The target is an L,D-transpeptidase from Alphaproteobacteria.

Target sequence: MKKLVCWFAAAAMLLMGGVSAKASTLIARVDVAAQKMVVTHYGKVLYEWPVSTARQGFTTPRGEFRPYRVHKLWLSRTYDNAPMPYAVFYDRGWAVHGTDAVSRLGSPASHGCVRLATPNAQTFYTLVRQVGAGNTRIIVEN

Starting binder: QPEYTPEEEALIEAQREYYDGGDPDYLLRAIKAFLEEKFGEDAGEEILEELKAKYDLDALVDAFFQEYFGDPSDGY

Predicted complex (target, then binder):
Amino acid sequence: MKKLVCWFAAAAMLLMGGVSAKASTLIARVDVAAQKMVVTHYGKVLYEWPVSTARQGFTTPRGEFRPYRVHKLWLSRTYDNAPMPYAVFYDRGWAVHGTDAVSRLGSPASHGCVRLATPNAQTFYTLVRQVGAGNTRIIVEN
Amino acid sequence: QPEYTPEEEALIEAQREYYDGGDPDYLLRAIKAFLEEKFGEDAGEEILEELKAKYDLDALVDAFFQEYFGDPSDGY
């Protein structure tokens, strides 16, 4: 099953209606049920971090994404310029970003984004820049 | 993906290339072209030179996108 999924993801352009499995060496796997993010590079676990995803009334969309835009600091335009340090946007207005409100990490708290403690968001942002957005996948599941 | 104009898509692609280790001059040219299209050649160039005077490249990119790039909604 997993090998067939990788095969389909790596197939010809006629089947490239989505994320390619080829060349993704940095993977951030967000387990929404567990409120945890596991970062692997070439299959080796580098970090396991608590996160906060969407609270009741909001949604953190599941799927497989790649970063498309990064910012050292972004100010939320939807939520009154709330700071989003080390923001890695991966789908529409959803990003992995830092927060100083660390007491909520490990439980849902956001409007859909994936929050990390700010030092961990800095580490992830730096990794994305070093590895390349094209070689990075963000997988949101459960 | 957010819906962007072709000019905004070009900026997103240029930013992605820069963060993938590409030539920063390509991103700066895309920013310049966007500012000149929006504000005219003289004013656009002046805005870019003011940004370059105030910021290193990463901070320039963030300030440019925050100030002059169209707003995506977000899920903060």
């Amino acid at each position: 099953m997993k090998k067939l999924v990788c095969w389909f993801a790596a197939a010809a352009m006629l089947l490239m209606g989505g994320v390619s499995a080829k060349a993704s060496t940095l993977i951030a796997r967000v387990d929404v049920a567990a409120q945890k993010m596991v970062v692997t590079h070439y299959g080796k676990v580098l970090y396991e971090w608590p996160v906060s995803t969407a609270r009741q009334g909001f949604t953190t969309p599941r799927g497989e994404f790649r970063p498309y835009r990064v910012h050292k600091l972004w100010l939320s335009r939807t939520y009154d310029n709330a700071p989003m340090p080390y923001a890695v946007f991966y789908d529409r207005g959803w990003a992995v970003h830092g927060t100083d409100a660390v007491s909520r990490l490990g439980s849902p708290a956001s409007h859909g984004c994936v929050r990390l403690a700010t030092p961990n968001a800095q580490t992830f942002y730096t990794l994305v820049r070093q590895v390349g957005a094209g070689n990075t996948r963000i997988i949101v599941e459960n | 993906q957010p819906e962007y104009t072709p000019e905004e898509e070009a900026l997103i692609e240029a930013q992605r290339e820069y963060y993938d280790g590409g030539d920063p001059d390509y991103l700066l040219r895309a920013i310049k072209a966007f500012l000149e299209e929006k504000f005219g050649e003289d004013a656009g160039e002046e805005i870019l030179e003011e940004l370059k005077a105030k910021y290193d490249l990463d901070a320039l990119v963030d300030a440019f996108f925050q100030e002059y790039f169209g707003d995506p909604s977000d899920g903060y």

All structures and binding effects here are model predictions, and experiments might show something different.

## Design 1: G75T

G75T is expected to reduce affinity. Binder G75, in the C-terminal loop, makes backbone-to-backbone hydrogen bonds with target G93, H111, G112 and C113. Threonine adds packing against target G93 and W94, but loses the H111 and G112 bonds and reaches C113 through its side chain instead. The starting binder remains the baseline.

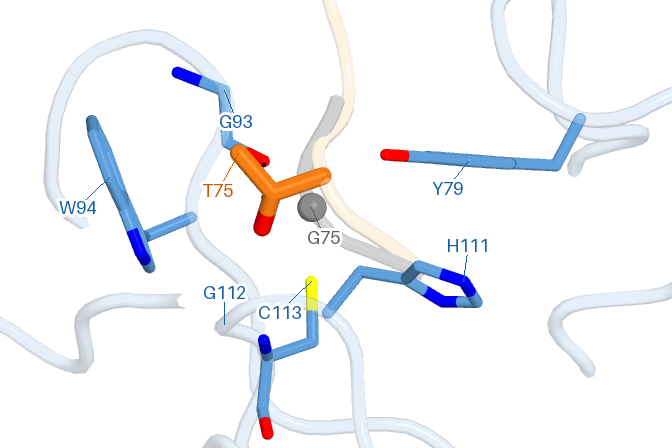
G75T, with the old residue in gray, the new side chain in orange and target G93, W94 and H111–C113 in blue. These views use one predicted model apiece and draw its polar contacts as dashes; some don't hold up in repeat predictions, and the text doesn't count them.

## Design 2: F65Q

F65Q, in helix 4, is expected to hurt. The phenylalanine rests against target R69 and H71 while its backbone hydrogen-bonds to target R77. Glutamine keeps only the H71 contact, suggesting that a broad ring covers this surface better. F65 stays.

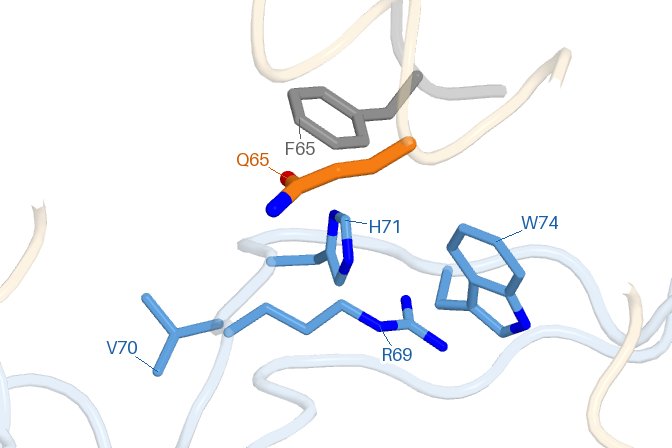
F65Q beside target R69, V70, H71 and W74.

## Design 3: Q66L

Q66L is expected to reduce affinity sharply. From helix 4, binder Q66 lies against target W74 and L75 and hydrogen-bonds to the L75 backbone. Leucine's side chain cannot make that bond, which may explain the loss, although the variant cannot be placed reliably on the target. The edit is dropped.

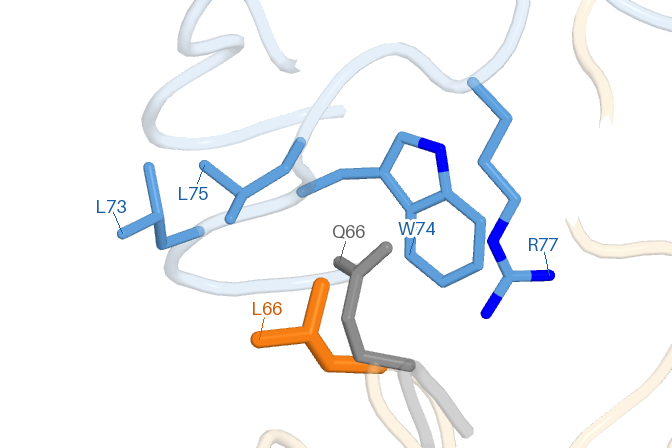
Q66L laid onto the earlier pose, near target L73, W74, L75 and R77.

## Design 4: Q1M/S73M

Q1M/S73M is expected to help and becomes the baseline. Both loop positions only graze the target before and after, the first near R92 and the second near T78 and G93. Elsewhere, binder Y18 gains a hydrogen bond to target R129, and binder Y76 loses packing against target R115. These contacts do not clearly explain the gain or single out either edit.

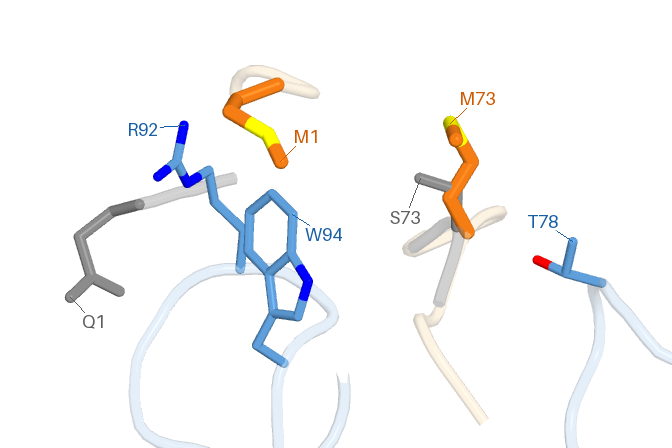
Q1M/S73M near target T78, R92 and W94, with the old binder laid onto the new pose.

## Design 5: Y4R/D62F

Y4R/D62F is expected to hurt badly. In the baseline, the binder's loop residue Y4 hydrogen-bonds to target Y68, and its helix 4 residue D62 bonds to target H71 and the K72 and L73 backbone. The variant has no dependable pose. Phenylalanine cannot replace the aspartate's polar bonds, but either edit could be responsible, and neither is kept.

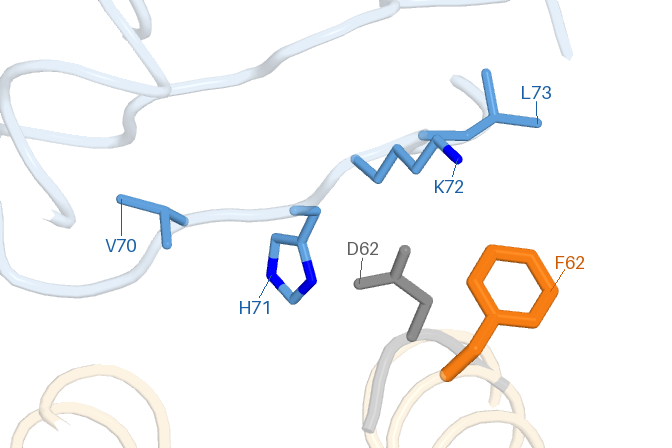
D62F beside target V70, H71, K72 and L73.

## Design 6: Q15S/P72E

Together, Q15S/P72E is expected to enhance affinity. In helix 1, serine exchanges glutamine's contacts with target R69 and V70 for a hydrogen bond to the target Y68 backbone. Binder P72 hardly reaches the target, whereas E72 lies against target R92, a plausible charge match, and bonds to the target G93 backbone. Binder P2 and Y4 also gain contacts with R92. The contributions cannot be separated, and both edits join the baseline.

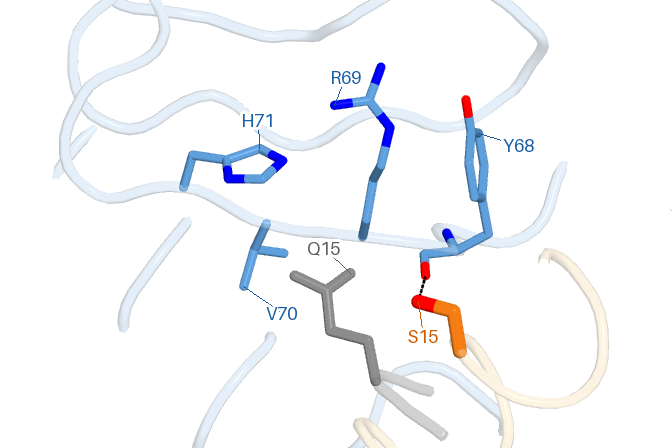
Q15S beside target Y68, R69, V70 and H71.

## Design 7: E13W/D20V

The helix 1 pair E13W/D20V is expected to reduce affinity greatly. Position 13 makes no lasting target contact with either side chain. Binder D20 hydrogen-bonds to the backbone of target G134, while valine only rests against target G132. Losing that polar anchor may matter, though the tryptophan could contribute too. The baseline stands.

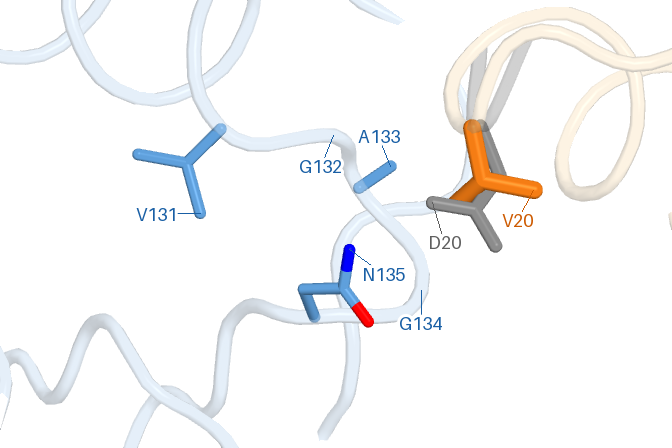
D20V beside the target stretch V131–N135.

## Design 8: E67K

E67K is expected to leave affinity about the same. This helix 4 position only brushes target R77 with either charge, which probably explains the tolerance. Binder Q66 gains a hydrogen bond to the target L73 backbone without evident benefit. The edit is not carried forward.

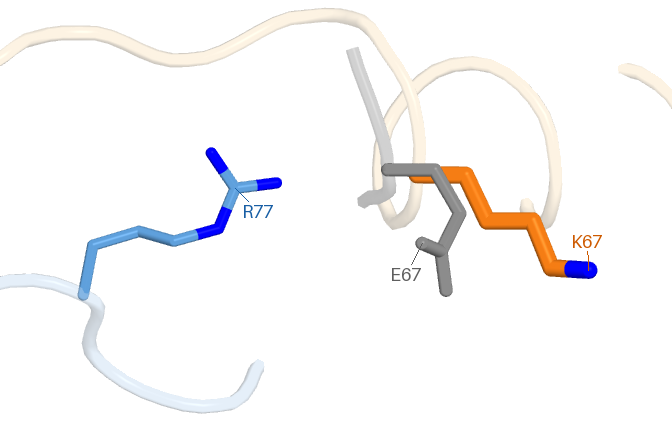
E67K near target R77.

## Design 9: D74N/Y76Q

D74N/Y76Q, in the C-terminal loop, is expected to hurt. Binder D74 hydrogen-bonds with target S76, R77 and T78; asparagine gives these up and lies against target W94. At the binder's last position, glutamine keeps much of tyrosine's packing and adds bonds to target R115, but loses target H97. The new bonds apparently do not offset the combined losses, and both edits are dropped.

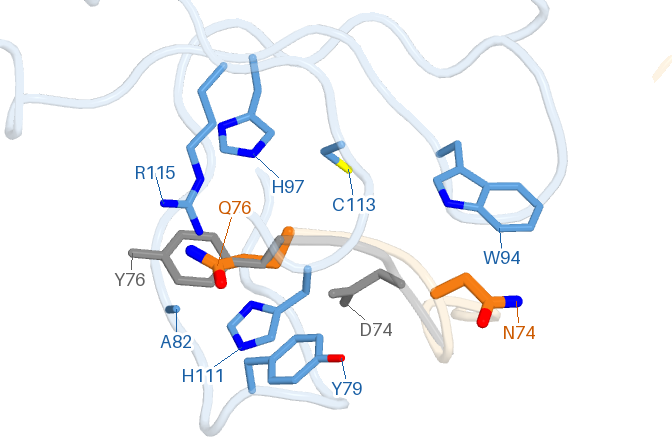
D74N/Y76Q among target Y79, A82, W94, H97, H111 and R115.

## Design 10: G75Y

G75Y is expected to reduce affinity. Tyrosine preserves the backbone bonds to target G93, G112 and C113 and adds packing that includes target W94. Like threonine, however, it loses the bond to target H111, suggesting that a side chain here disturbs the loop's close fit. Glycine stays.

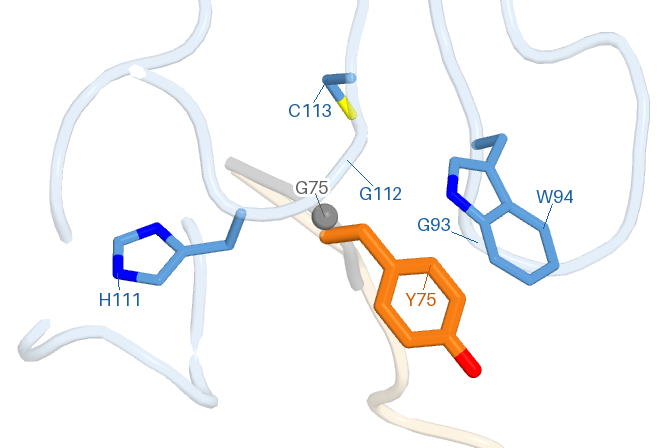
G75Y beside target G93, W94 and H111–C113.

## Design 11: D74W

D74W is expected to hurt severely. The new tryptophan leans on target R92 and W94, abandoning aspartate's bonds to target S76, R77 and T78, and neighboring binder G75 loses its bond to target G93. As with asparagine, new packing seems a poor substitute for the aspartate's polar network. The baseline is unchanged.

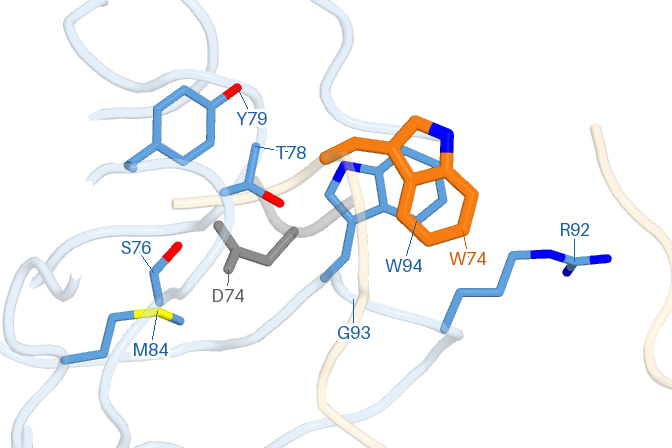
D74W among target S76, T78, R92, G93 and W94.

## Design 12: S15R

S15R is expected to reduce affinity steeply. The small serine hydrogen-bonds to the target Y68 backbone, whereas the arginine variant has no reliable placement. Crowding or repulsion near target R69 is possible, but there are no contacts to confirm either. Serine is retained.

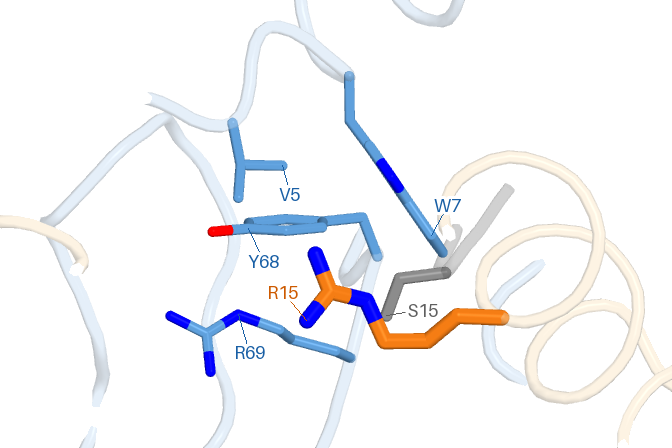
S15R near target V5, W7, Y68 and R69.

## Design 13: Y4E/Q66W

Y4E/Q66W is expected to hurt. Glutamate loses the tyrosine's packing and hydrogen bond at target R92, despite the complementary charge. Tryptophan still covers target W74 and L75 and adds packing against R77, but lacks glutamine's bond to the L75 backbone. This fits the inference from Q66L, though the pairing leaves the cause open. Neither edit is kept.

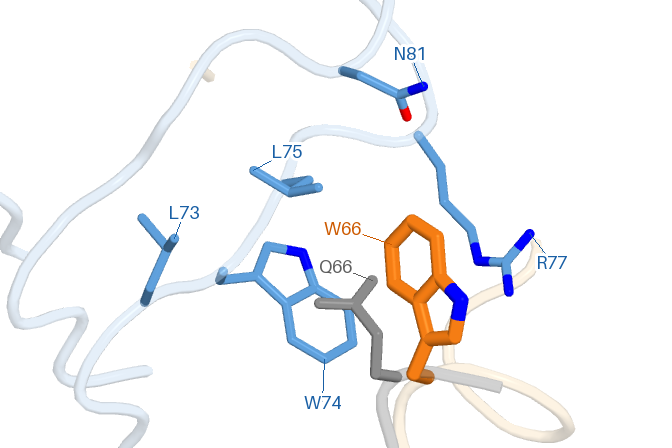
Q66W beside target L73, W74, L75 and R77.

## Design 14: I12E/D20P

I12E/D20P, in helix 1, is expected to reduce affinity by a wide margin. Glutamate keeps isoleucine's contact with target Y68 but brings a like charge near target D91. Proline loses aspartate's hold on target G134 and may strain the helix. The pose also shifts, and binder S15 loses its bond to target Y68. Both edits are discarded.

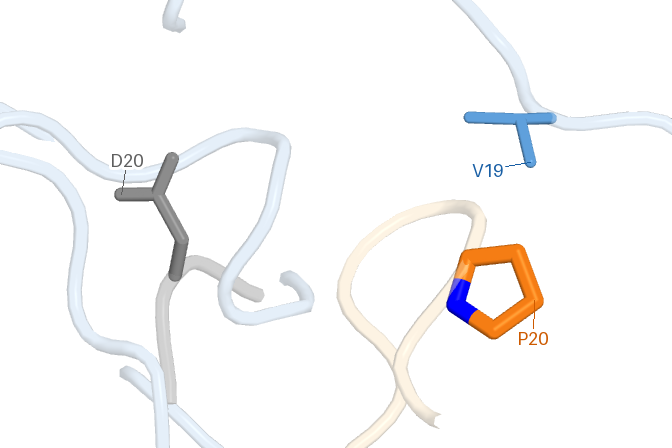
D20P with target V19, the old binder laid onto the new pose.

## Design 15: R16E/G75H

R16E/G75H is expected to hurt greatly. In helix 1, glutamate removes a like-charge pairing with target R66 but also loses arginine's hydrogen bond to the target P67 backbone. Histidine, like the other replacements for binder G75, forfeits the bond to target H111. The pose shifts, and either edit may contribute. The baseline holds.

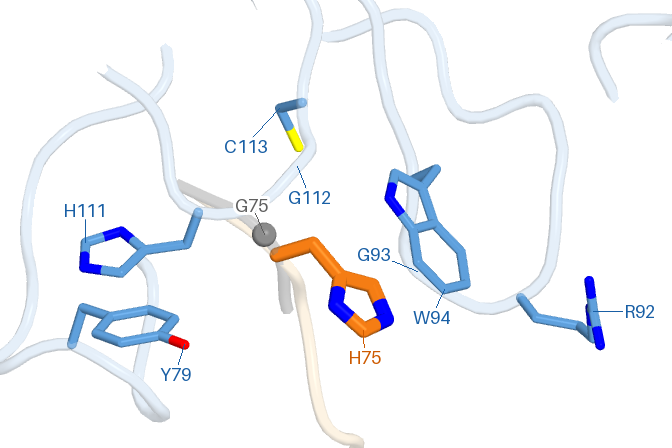
G75H beside target G93, W94 and H111–C113.

## Design 16: L57G

L57G is expected to enhance affinity and enters the baseline. Neither residue makes sustained contact with the target, and binder F69 loses its packing against target R69, so the contacts do not explain the gain. Glycine might ease the loop's turn into helix 4.

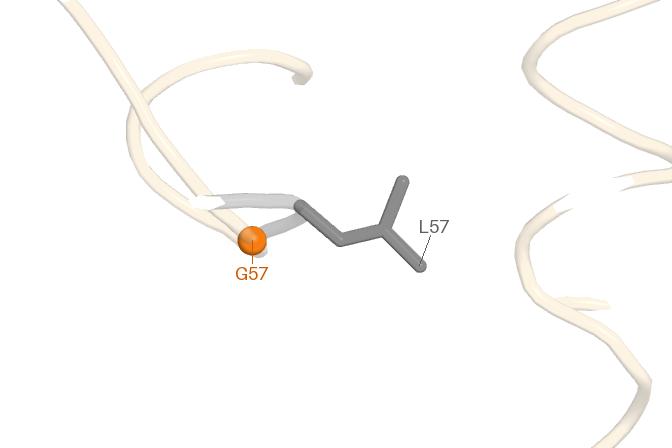
L57G, with no target residue close enough to draw.

## What the predictions favor

The best design overall is design 16, which carries Q1M/Q15S/L57G/P72E/S73M and is expected to enhance affinity greatly over the starting binder.

Final binder: MPEYTPEEEALIEASREYYDGGDPDYLLRAIKAFLEEKFGEDAGEEILEELKAKYDGDALVDAFFQEYFGDEMDGY

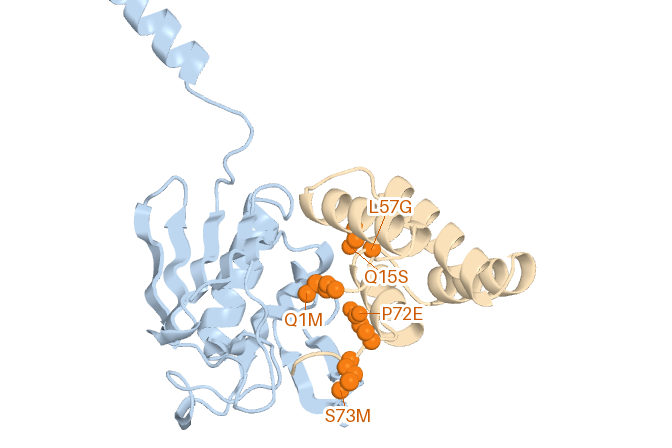
The final complex, with the target in pale blue, the binder in pale orange and side chains that differ from the start as orange spheres.

The predictions favor a binder that hydrogen-bonds extensively to the target's backbone. In the binder's C-terminal loop, that means aspartate at 74 for target S76–T78, and glycine at 75 to fit against target G93 and H111–C113. Binder Y76 supplies a ring against target Y79, A82, M84 and H97, though it is never edited alone.

On helix 4, the predictions favor aromatic F65 against target R69 and H71, and the Q66 amide at the target L75 backbone. Acidic binder D58 and D62 meet target R129 and H71, respectively. On helix 1, small, polar S15 suits the target Y68 backbone, with binder I12, R16 and Y19 packing nearby. Binder Y4 and E72 both engage target R92, the glutamate through a salt bridge in the final design. Support for these positions, apart from 15, 65 and 66, rests on contacts or paired edits.

The changes to avoid are a side chain at binder position 75, a long cationic residue at 15, loss of the ring at 65, and hydrophobic bulk in place of polar anchors such as Q66 and D74.